A helical tyrosine, surrounded by residues of an antibody's CDR-H3 loop, marks the site examined here on the UPF0291 protein BN818_00916 from Bacillota. All structures and binding effects are computational estimates that only experiment could confirm.

The target sequence, possibly one domain of the protein, is: MEKEKINRINELAKKKKSQGLTEAEQAEQNRLRQEYISEFKASLTGQLDNMVIEKPDGTKINVKNLKKKNN

The starting Fv is: VH: EVQLVESGGGLVQPGRSLRLSCAASGFTFSESSMHWVRQAPGKGLEWVSGIFYDGSLTGYADSVKGRFTISRDNAKNSLYLQMNSLRAEDTALYYCAKIGVGDSVSIGGIDVWGQGTMVTVSS VL: DIQMTQSPSSVSASVGDRVTITCRATQGIGYYFAWYQQKPGKAPKLLIYAAFLLQSGVPSRFSGSGSGTDFTLTISSLQPEDFATYYCQQGANFPFTFGGGTKVEIK

Folding the sequences together gives this model.
Amino acid sequence: MEKEKINRINELAKKKKSQGLTEAEQAEQNRLRQEYISEFKASLTGQLDNMVIEKPDGTKINVKNLKKKNN
Amino acid sequence: EVQLVESGGGLVQPGRSLRLSCAASGFTFSESSMHWVRQAPGKGLEWVSGIFYDGSLTGYADSVKGRFTISRDNAKNSLYLQMNSLRAEDTALYYCAKIGVGDSVSIGGIDVWGQGTMVTVSS
Amino acid sequence: DIQMTQSPSSVSASVGDRVTITCRATQGIGYYFAWYQQKPGKAPKLLIYAAFLLQSGVPSRFSGSGSGTDFTLTISSLQPEDFATYYCQQGANFPFTFGGGTKVEIK
């Protein structure tokens, strides 16, 4: 997440505490929070993609292949 | 104004369980990510576990993974740590910790710490 | 896991000196980084968050810089109340991790 977005998150959080946010500013804060949450969750998903599951018949599948549609 | 009060520490034998609680006040608990950080006597800080504001994502230090469970009850403004299969190396002062500005994991750092509750694991 | 290497482990300096503490991450963490001060018998206190933002109530002689893997805490003019142990922390990925600490002592 870029430095400018971090500064904006901080600015909105301080304004929320002191004055409250306009409807537009609340929507902006929500977008920035979701961007951060998505980046963090994507990092965790990358870890799961490297996991391997063994089926009862002994075959092994990479978790990454389970996420692919029609592959 | 913001307060975090830990409880549930004590002296327990190895292999036993303990449940820590943290009562929060003075902020919107349901919008804050919460953490447990511990410090063994005379040692540095060790992050133990964290939980998102809505409970949707949790994380654990490798040393406690599989033994400890973090949870929250937003209706009661409370954070919990269930500690199972306790070991001597779990002996520490356990802090309840609130993430600061932005109410997201780690962006604002830990701006409020409780006083801690002491957990001693000894035969 | 991301490890944080903090240096030096201790500093002996005089009142008025500039003190610099560094922290290095084993992989890029952007700005998801904080500095804490801890005095004996007390809980840690946040100084710097997001690598460069000063926490409310922290004196302006404290500053933070860096991004990615290399981070610096600077005390521009050391004061008697700055005797403490300082910790860095990354919050980019679980598990979050702290540096080993830097104890600052006055000569």

Numbering is sequential along each chain. Binder residues are marked VH or VL, and unmarked residues belong to the target. Each step is compared with the incumbent, the best design so far.

Following VL A92I in CDR-L3, predicted binding is reduced. The alanine only grazes Phe40, whereas the isoleucine forms backbone hydrogen bonds with Ser43 and Leu44. VH Leu57 and VL Phe94 both lose Phe40, however, which may outweigh these bonds and new contacts at Leu44 and Thr45.

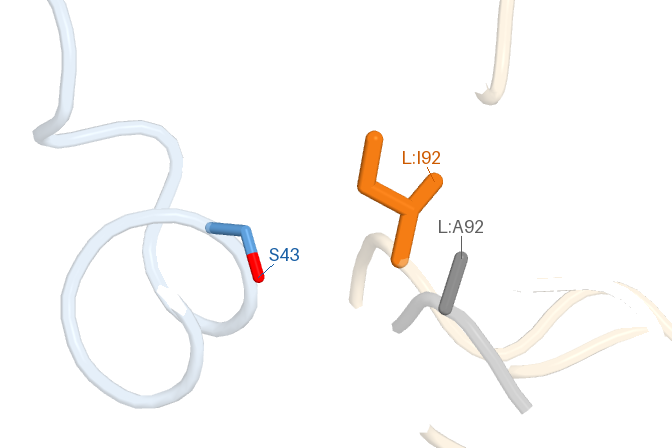
VL A92I near Ser43, with the old side chain gray, the new one orange and target residues blue. Only one of the repeated predictions is pictured each time, with dashes for its possible hydrogen bonds; the text goes by what most predictions agree on, which may be fewer bonds.

The predicted effect of VH E31K/D103R with VL Y31D is strongly detrimental. No reliable complex emerges. VH Asp103 had paired with Arg33, which an arginine could repel, and VL Tyr31 had covered Lys3 and Ile6. VH Glu31 had only brushed Lys16. The individual costs cannot be separated.

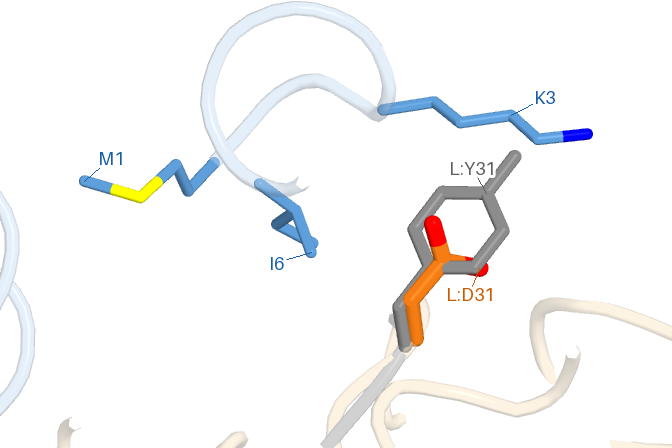
VL Y31D, overlaid on the earlier pose, with Met1, Lys3 and Ile6.

With VH D103F/S104N and VL Y31R, modelled binding weakens sharply. Placement is again uncertain. The same salt bridge and aromatic ring are removed, and VH Ser104, which lay against Tyr36, is replaced. An arginine beside Lys3 may add repulsion.

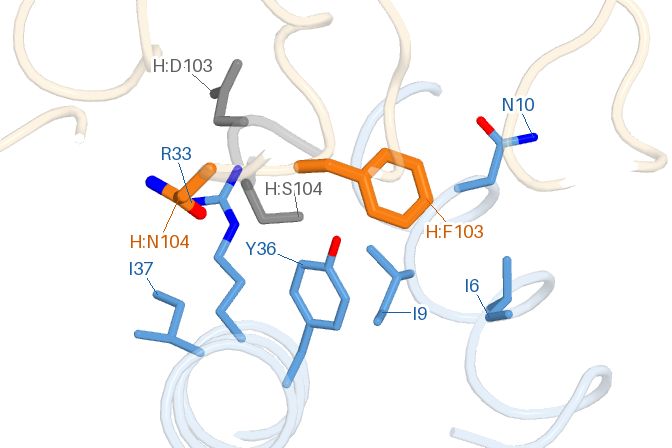
VH D103F/S104N with Ile6, Ile9, Asn10, Arg33, Tyr36 and Ile37.

Following VH V101L with VL F52Y/N93R, predicted binding is enhanced, and this variant becomes the incumbent. In CDR-L2, VL Tyr52 retains the phenylalanine's packing against Lys3 and Asn7 while adding hydrogen bonds to Asn7 and the Lys3 backbone. VL Arg93 preserves a bond to Ser43, and VH Leu101 meets Asn10 and Ala13 more loosely than valine did. The added hydroxyl is a plausible contributor, although it is not tested alone.

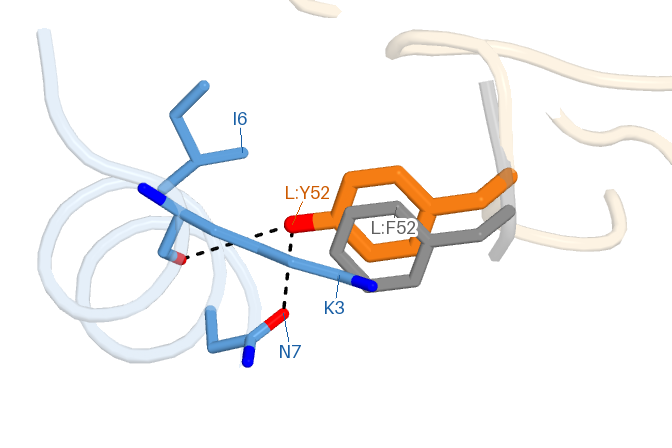
VL F52Y with Lys3, Ile6 and Asn7.

The computed effect of VH G100N with VL Y52F/Q55E is detrimental. Removing the hydroxyl removes its bonds to Lys3 and Asn7. VH Asn100 just reaches Tyr36, and VL position 55 makes no stable contact either way. The pose also shifts, costing VH Ser106 its bond to Tyr36, so the hydroxyl may not be the whole explanation.

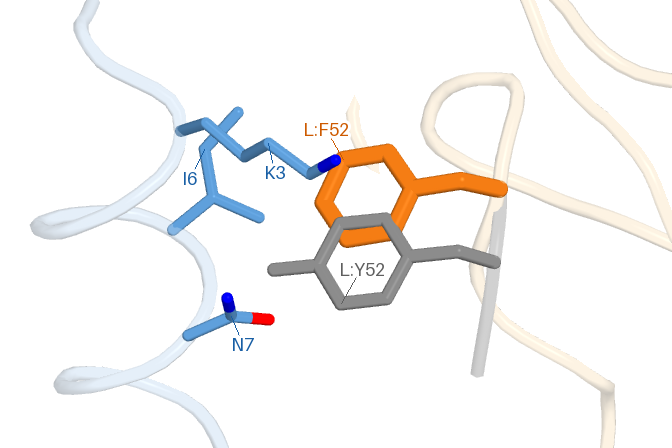
VL Y52F with Lys3, Ile6 and Asn7.

With VH S104M and VL Y49T/F96W, predicted binding weakens. The methionine trades the serine's Tyr36 contact for Ile9, Leu32 and Arg33, and the tryptophan stays against Phe40. Framework residue VL Tyr49 had packed against Asn10 and hydrogen-bonded to it. Threonine appears too short to do either, which may offset the added hydrophobic contact.

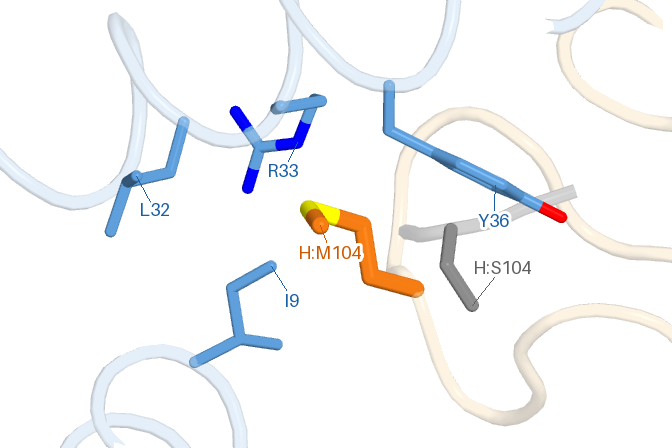
VH S104M with Ile9, Leu32, Arg33 and Tyr36.

Following VL F94A in CDR-L3, modelled binding is reduced. The ring's contact with Phe40 disappears and the pose shifts, letting the alanine meet Leu44 and bond backbone to backbone with Ser43. VH Ser33 gains Phe40, but VH Leu57 loses it and VH Ser106 releases Tyr36. In this background, the exchange apparently does not pay.

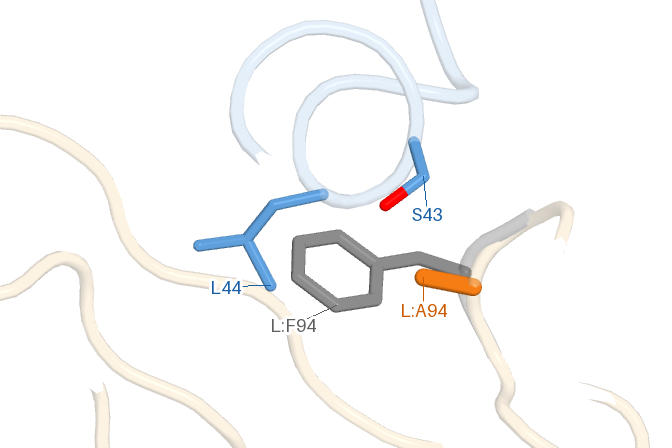
VL F94A with Ser43 and Leu44, the old binder overlaid on the new pose.

The predicted effect of VL Y52H/G91L/F96I is strongly detrimental. No dependable pose is found. Histidine may not reproduce the tyrosine's bonds to Lys3 and Asn7, isoleucine removes a ring from Phe40, and leucine could crowd the space where glycine skirted Tyr36 and Phe40.

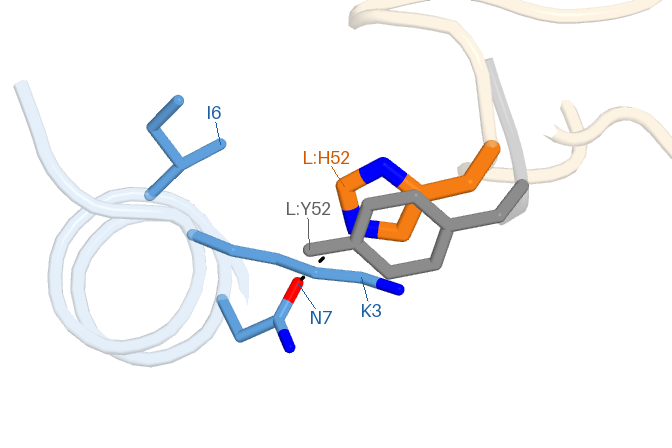
VL Y52H with Lys3, Ile6 and Asn7.

With VL F94L, computed binding weakens. Like alanine, leucine contacts Leu44 instead of Phe40, and VL Tyr52 loses part of its hold on Lys3 and Asn7. Both single substitutions suggest that this incumbent benefits from the aromatic contact with Phe40.

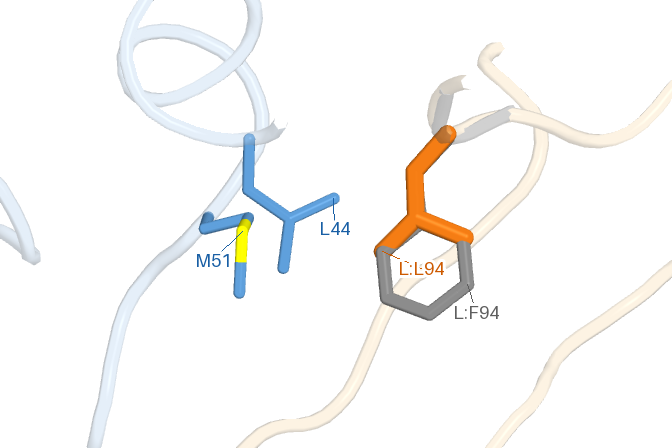
VL F94L with Leu44 and Met51, the old binder overlaid on the new pose.

Following VH Y53L/V105L with VL F94A, predicted binding is enhanced, giving a new incumbent. The pose shifts, and VL Ala94 again engages Ser43 and Leu44. In CDR-H3, VH Val105 had touched Tyr36 and Phe40, whereas the longer leucine spans Ile9, Arg33 and Tyr36. VH Leu57 moves to Lys41 and Thr45, and VH position 53 has no stable contact before or after. Because VL F94A alone was unfavorable, the VH pair evidently changes the balance, perhaps through the leucine's reach between helices.

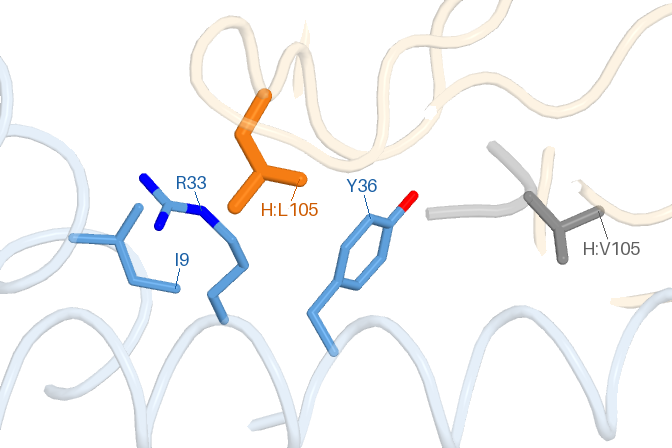
VH V105L with Ile9, Arg33 and Tyr36, the old binder overlaid on the new pose.

The modelled effect of VL A92H is roughly neutral, and the incumbent stays. Both side chains merely skim Ser43, and VL Arg93 gains contact with Gly46. The position appears peripheral in this pose.

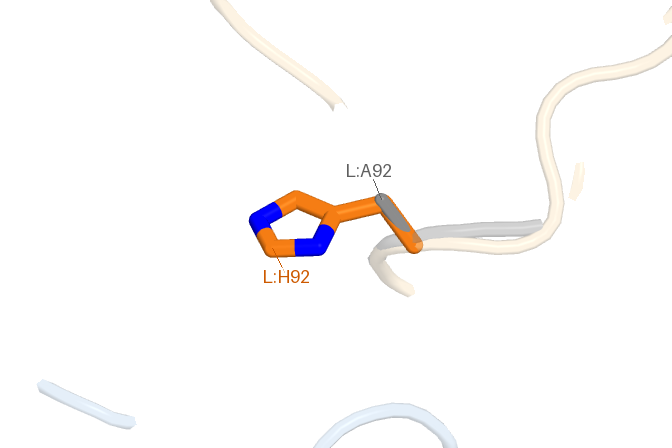
VL A92H, with no target residue close enough to be drawn.

With VH H35I and VL Y32E/Y52S, predicted binding weakens sharply. The complex cannot be placed reliably. VL Tyr32 had lain against Met1 and Tyr36 and hydrogen-bonded to the Met1 backbone and Glu39, which a glutamate could repel. Serine gives up the ring of VL Tyr52 at Lys3 and probably its reach to Asn7. VH His35 had only grazed Phe40 and Leu44.

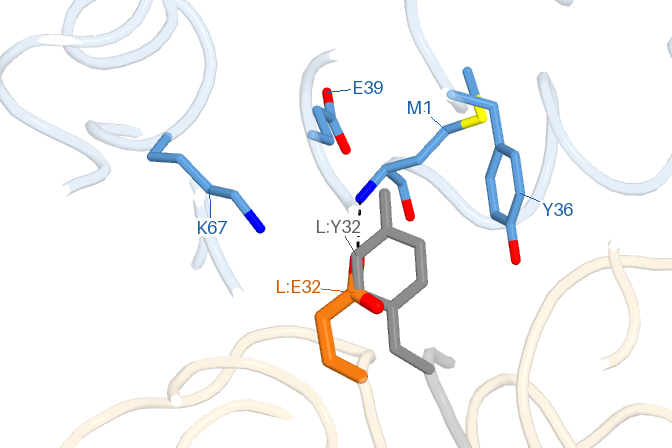
VL Y32E with Met1, Tyr36, Glu39 and Lys67.

Following VH G100N alone, computed binding is enhanced, and the substitution is carried forward. Neither residue contacts the target stably, so direct contacts do not explain the gain. The backbone bond to Arg33 passes from VH Gly102 to VH Leu101, and VH Asp103 gains Gln29, suggesting an adjustment of CDR-H3. Its earlier, unfavorable appearance involved other substitutions and a different incumbent.

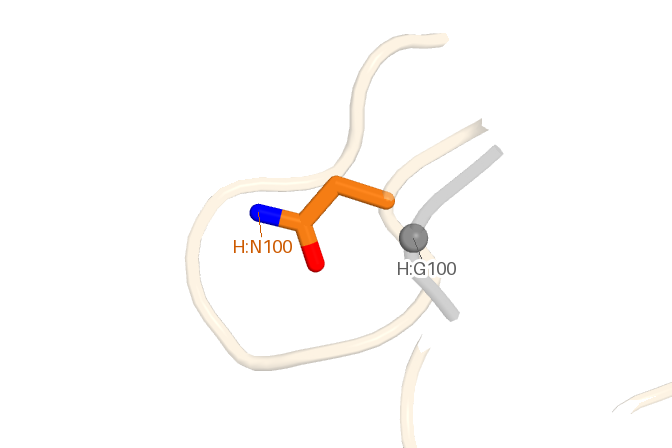
VH G100N, with no target residue close enough to be drawn.

The predicted effect of VH L57Y with VL G91A/F96G is strongly detrimental. The tyrosine keeps the leucine's contacts with Lys41 and Thr45, and VL position 91 still skims Ser43. Glycine eliminates the packing of VL Phe96 against Ser43 and Leu44, making that missing ring the likeliest cause.

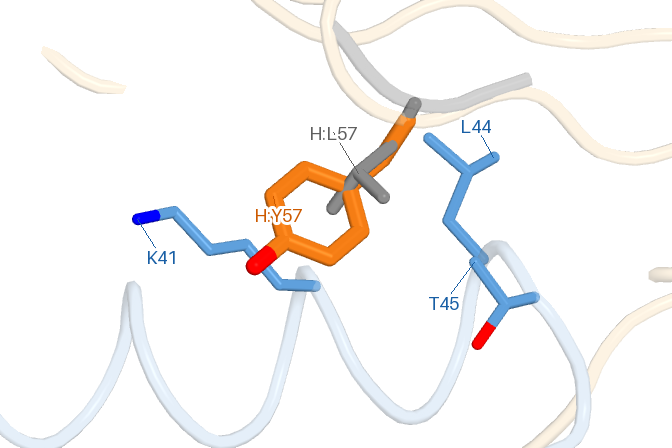
VH L57Y with Lys41, Leu44 and Thr45.

With VH G59K/L105I and VL Y52R, modelled binding weakens sharply. The lysine packs against Leu44, which glycine only brushed, and bonds to the Thr45 backbone. The isoleucine keeps Ile9 and Tyr36 and gains a backbone bond to Asn10, but loses Arg33. VL Arg52 abandons Asn7 and puts positive charge beside Lys3. That repulsion, with CDR-H3 contacts lost at Lys16, Gln29 and Ile37, may outweigh the gains.

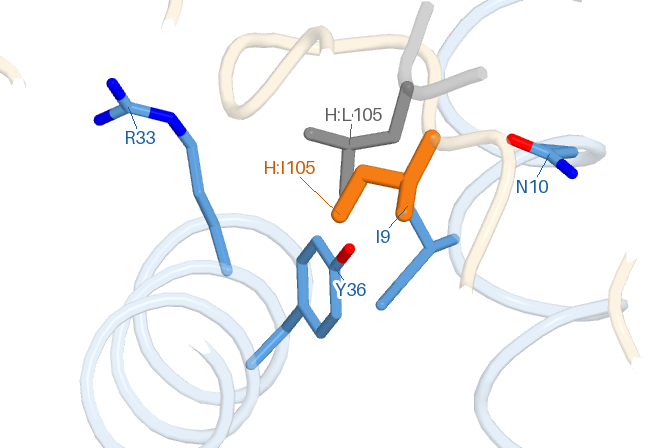
VH L105I with Ile9, Asn10, Arg33 and Tyr36.

The best design overall carries VH Y53L/G100N/V101L/V105L and VL F52Y/N93R/F94A. It is predicted to bind far better than the starting Fv, with a confidently modelled interface.

Its sequence is: VH: EVQLVESGGGLVQPGRSLRLSCAASGFTFSESSMHWVRQAPGKGLEWVSGIFLDGSLTGYADSVKGRFTISRDNAKNSLYLQMNSLRAEDTALYYCAKINLGDSLSIGGIDVWGQGTMVTVSS VL: DIQMTQSPSSVSASVGDRVTITCRATQGIGYYFAWYQQKPGKAPKLLIYAAYLLQSGVPSRFSGSGSGTDFTLTISSLQPEDFATYYCQQGARAPFTFGGGTKVEIK

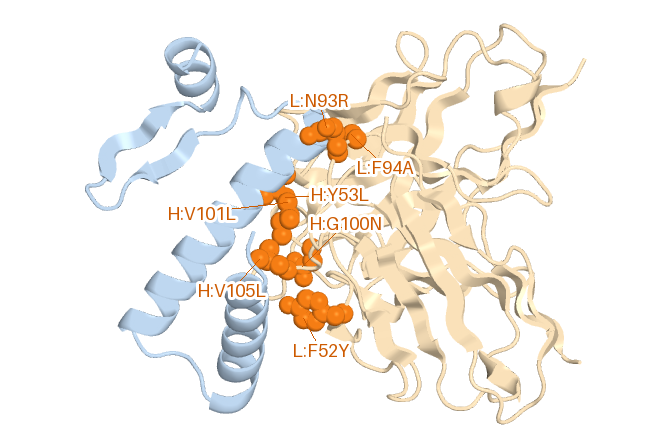
The final complex, with the target pale blue, the binder pale orange and side chains that differ from the start as orange spheres.

The predictions favor hydrophobic coverage of Ile6, Ile9, Tyr36, Ile37 and Phe40, supplied by VH Ile99, Leu101, Leu105, Ile107 and Phe52. Toward the target's N-terminus, they favor tyrosines at VL 31, 32, 49 and 52, which together combine ring packing with hydrogen bonds to Met1, Asn7, Asn10 and Glu39. An acid at VH 103 suits the nearby basic residues, pairing with Lys16 in the final design, and asparagine at VH 100 appears to help indirectly. Ser43 and Leu44 are served by a ring at VL 96 and by alanine at VL 94, the latter favored only alongside the VH substitutions.

The predictions disfavor variants that place like charges near Lys3, Arg33 or Glu39, or that strip the VL aromatics without compensation. Most of these warnings rest on combined substitutions, so each residue's share remains an inference.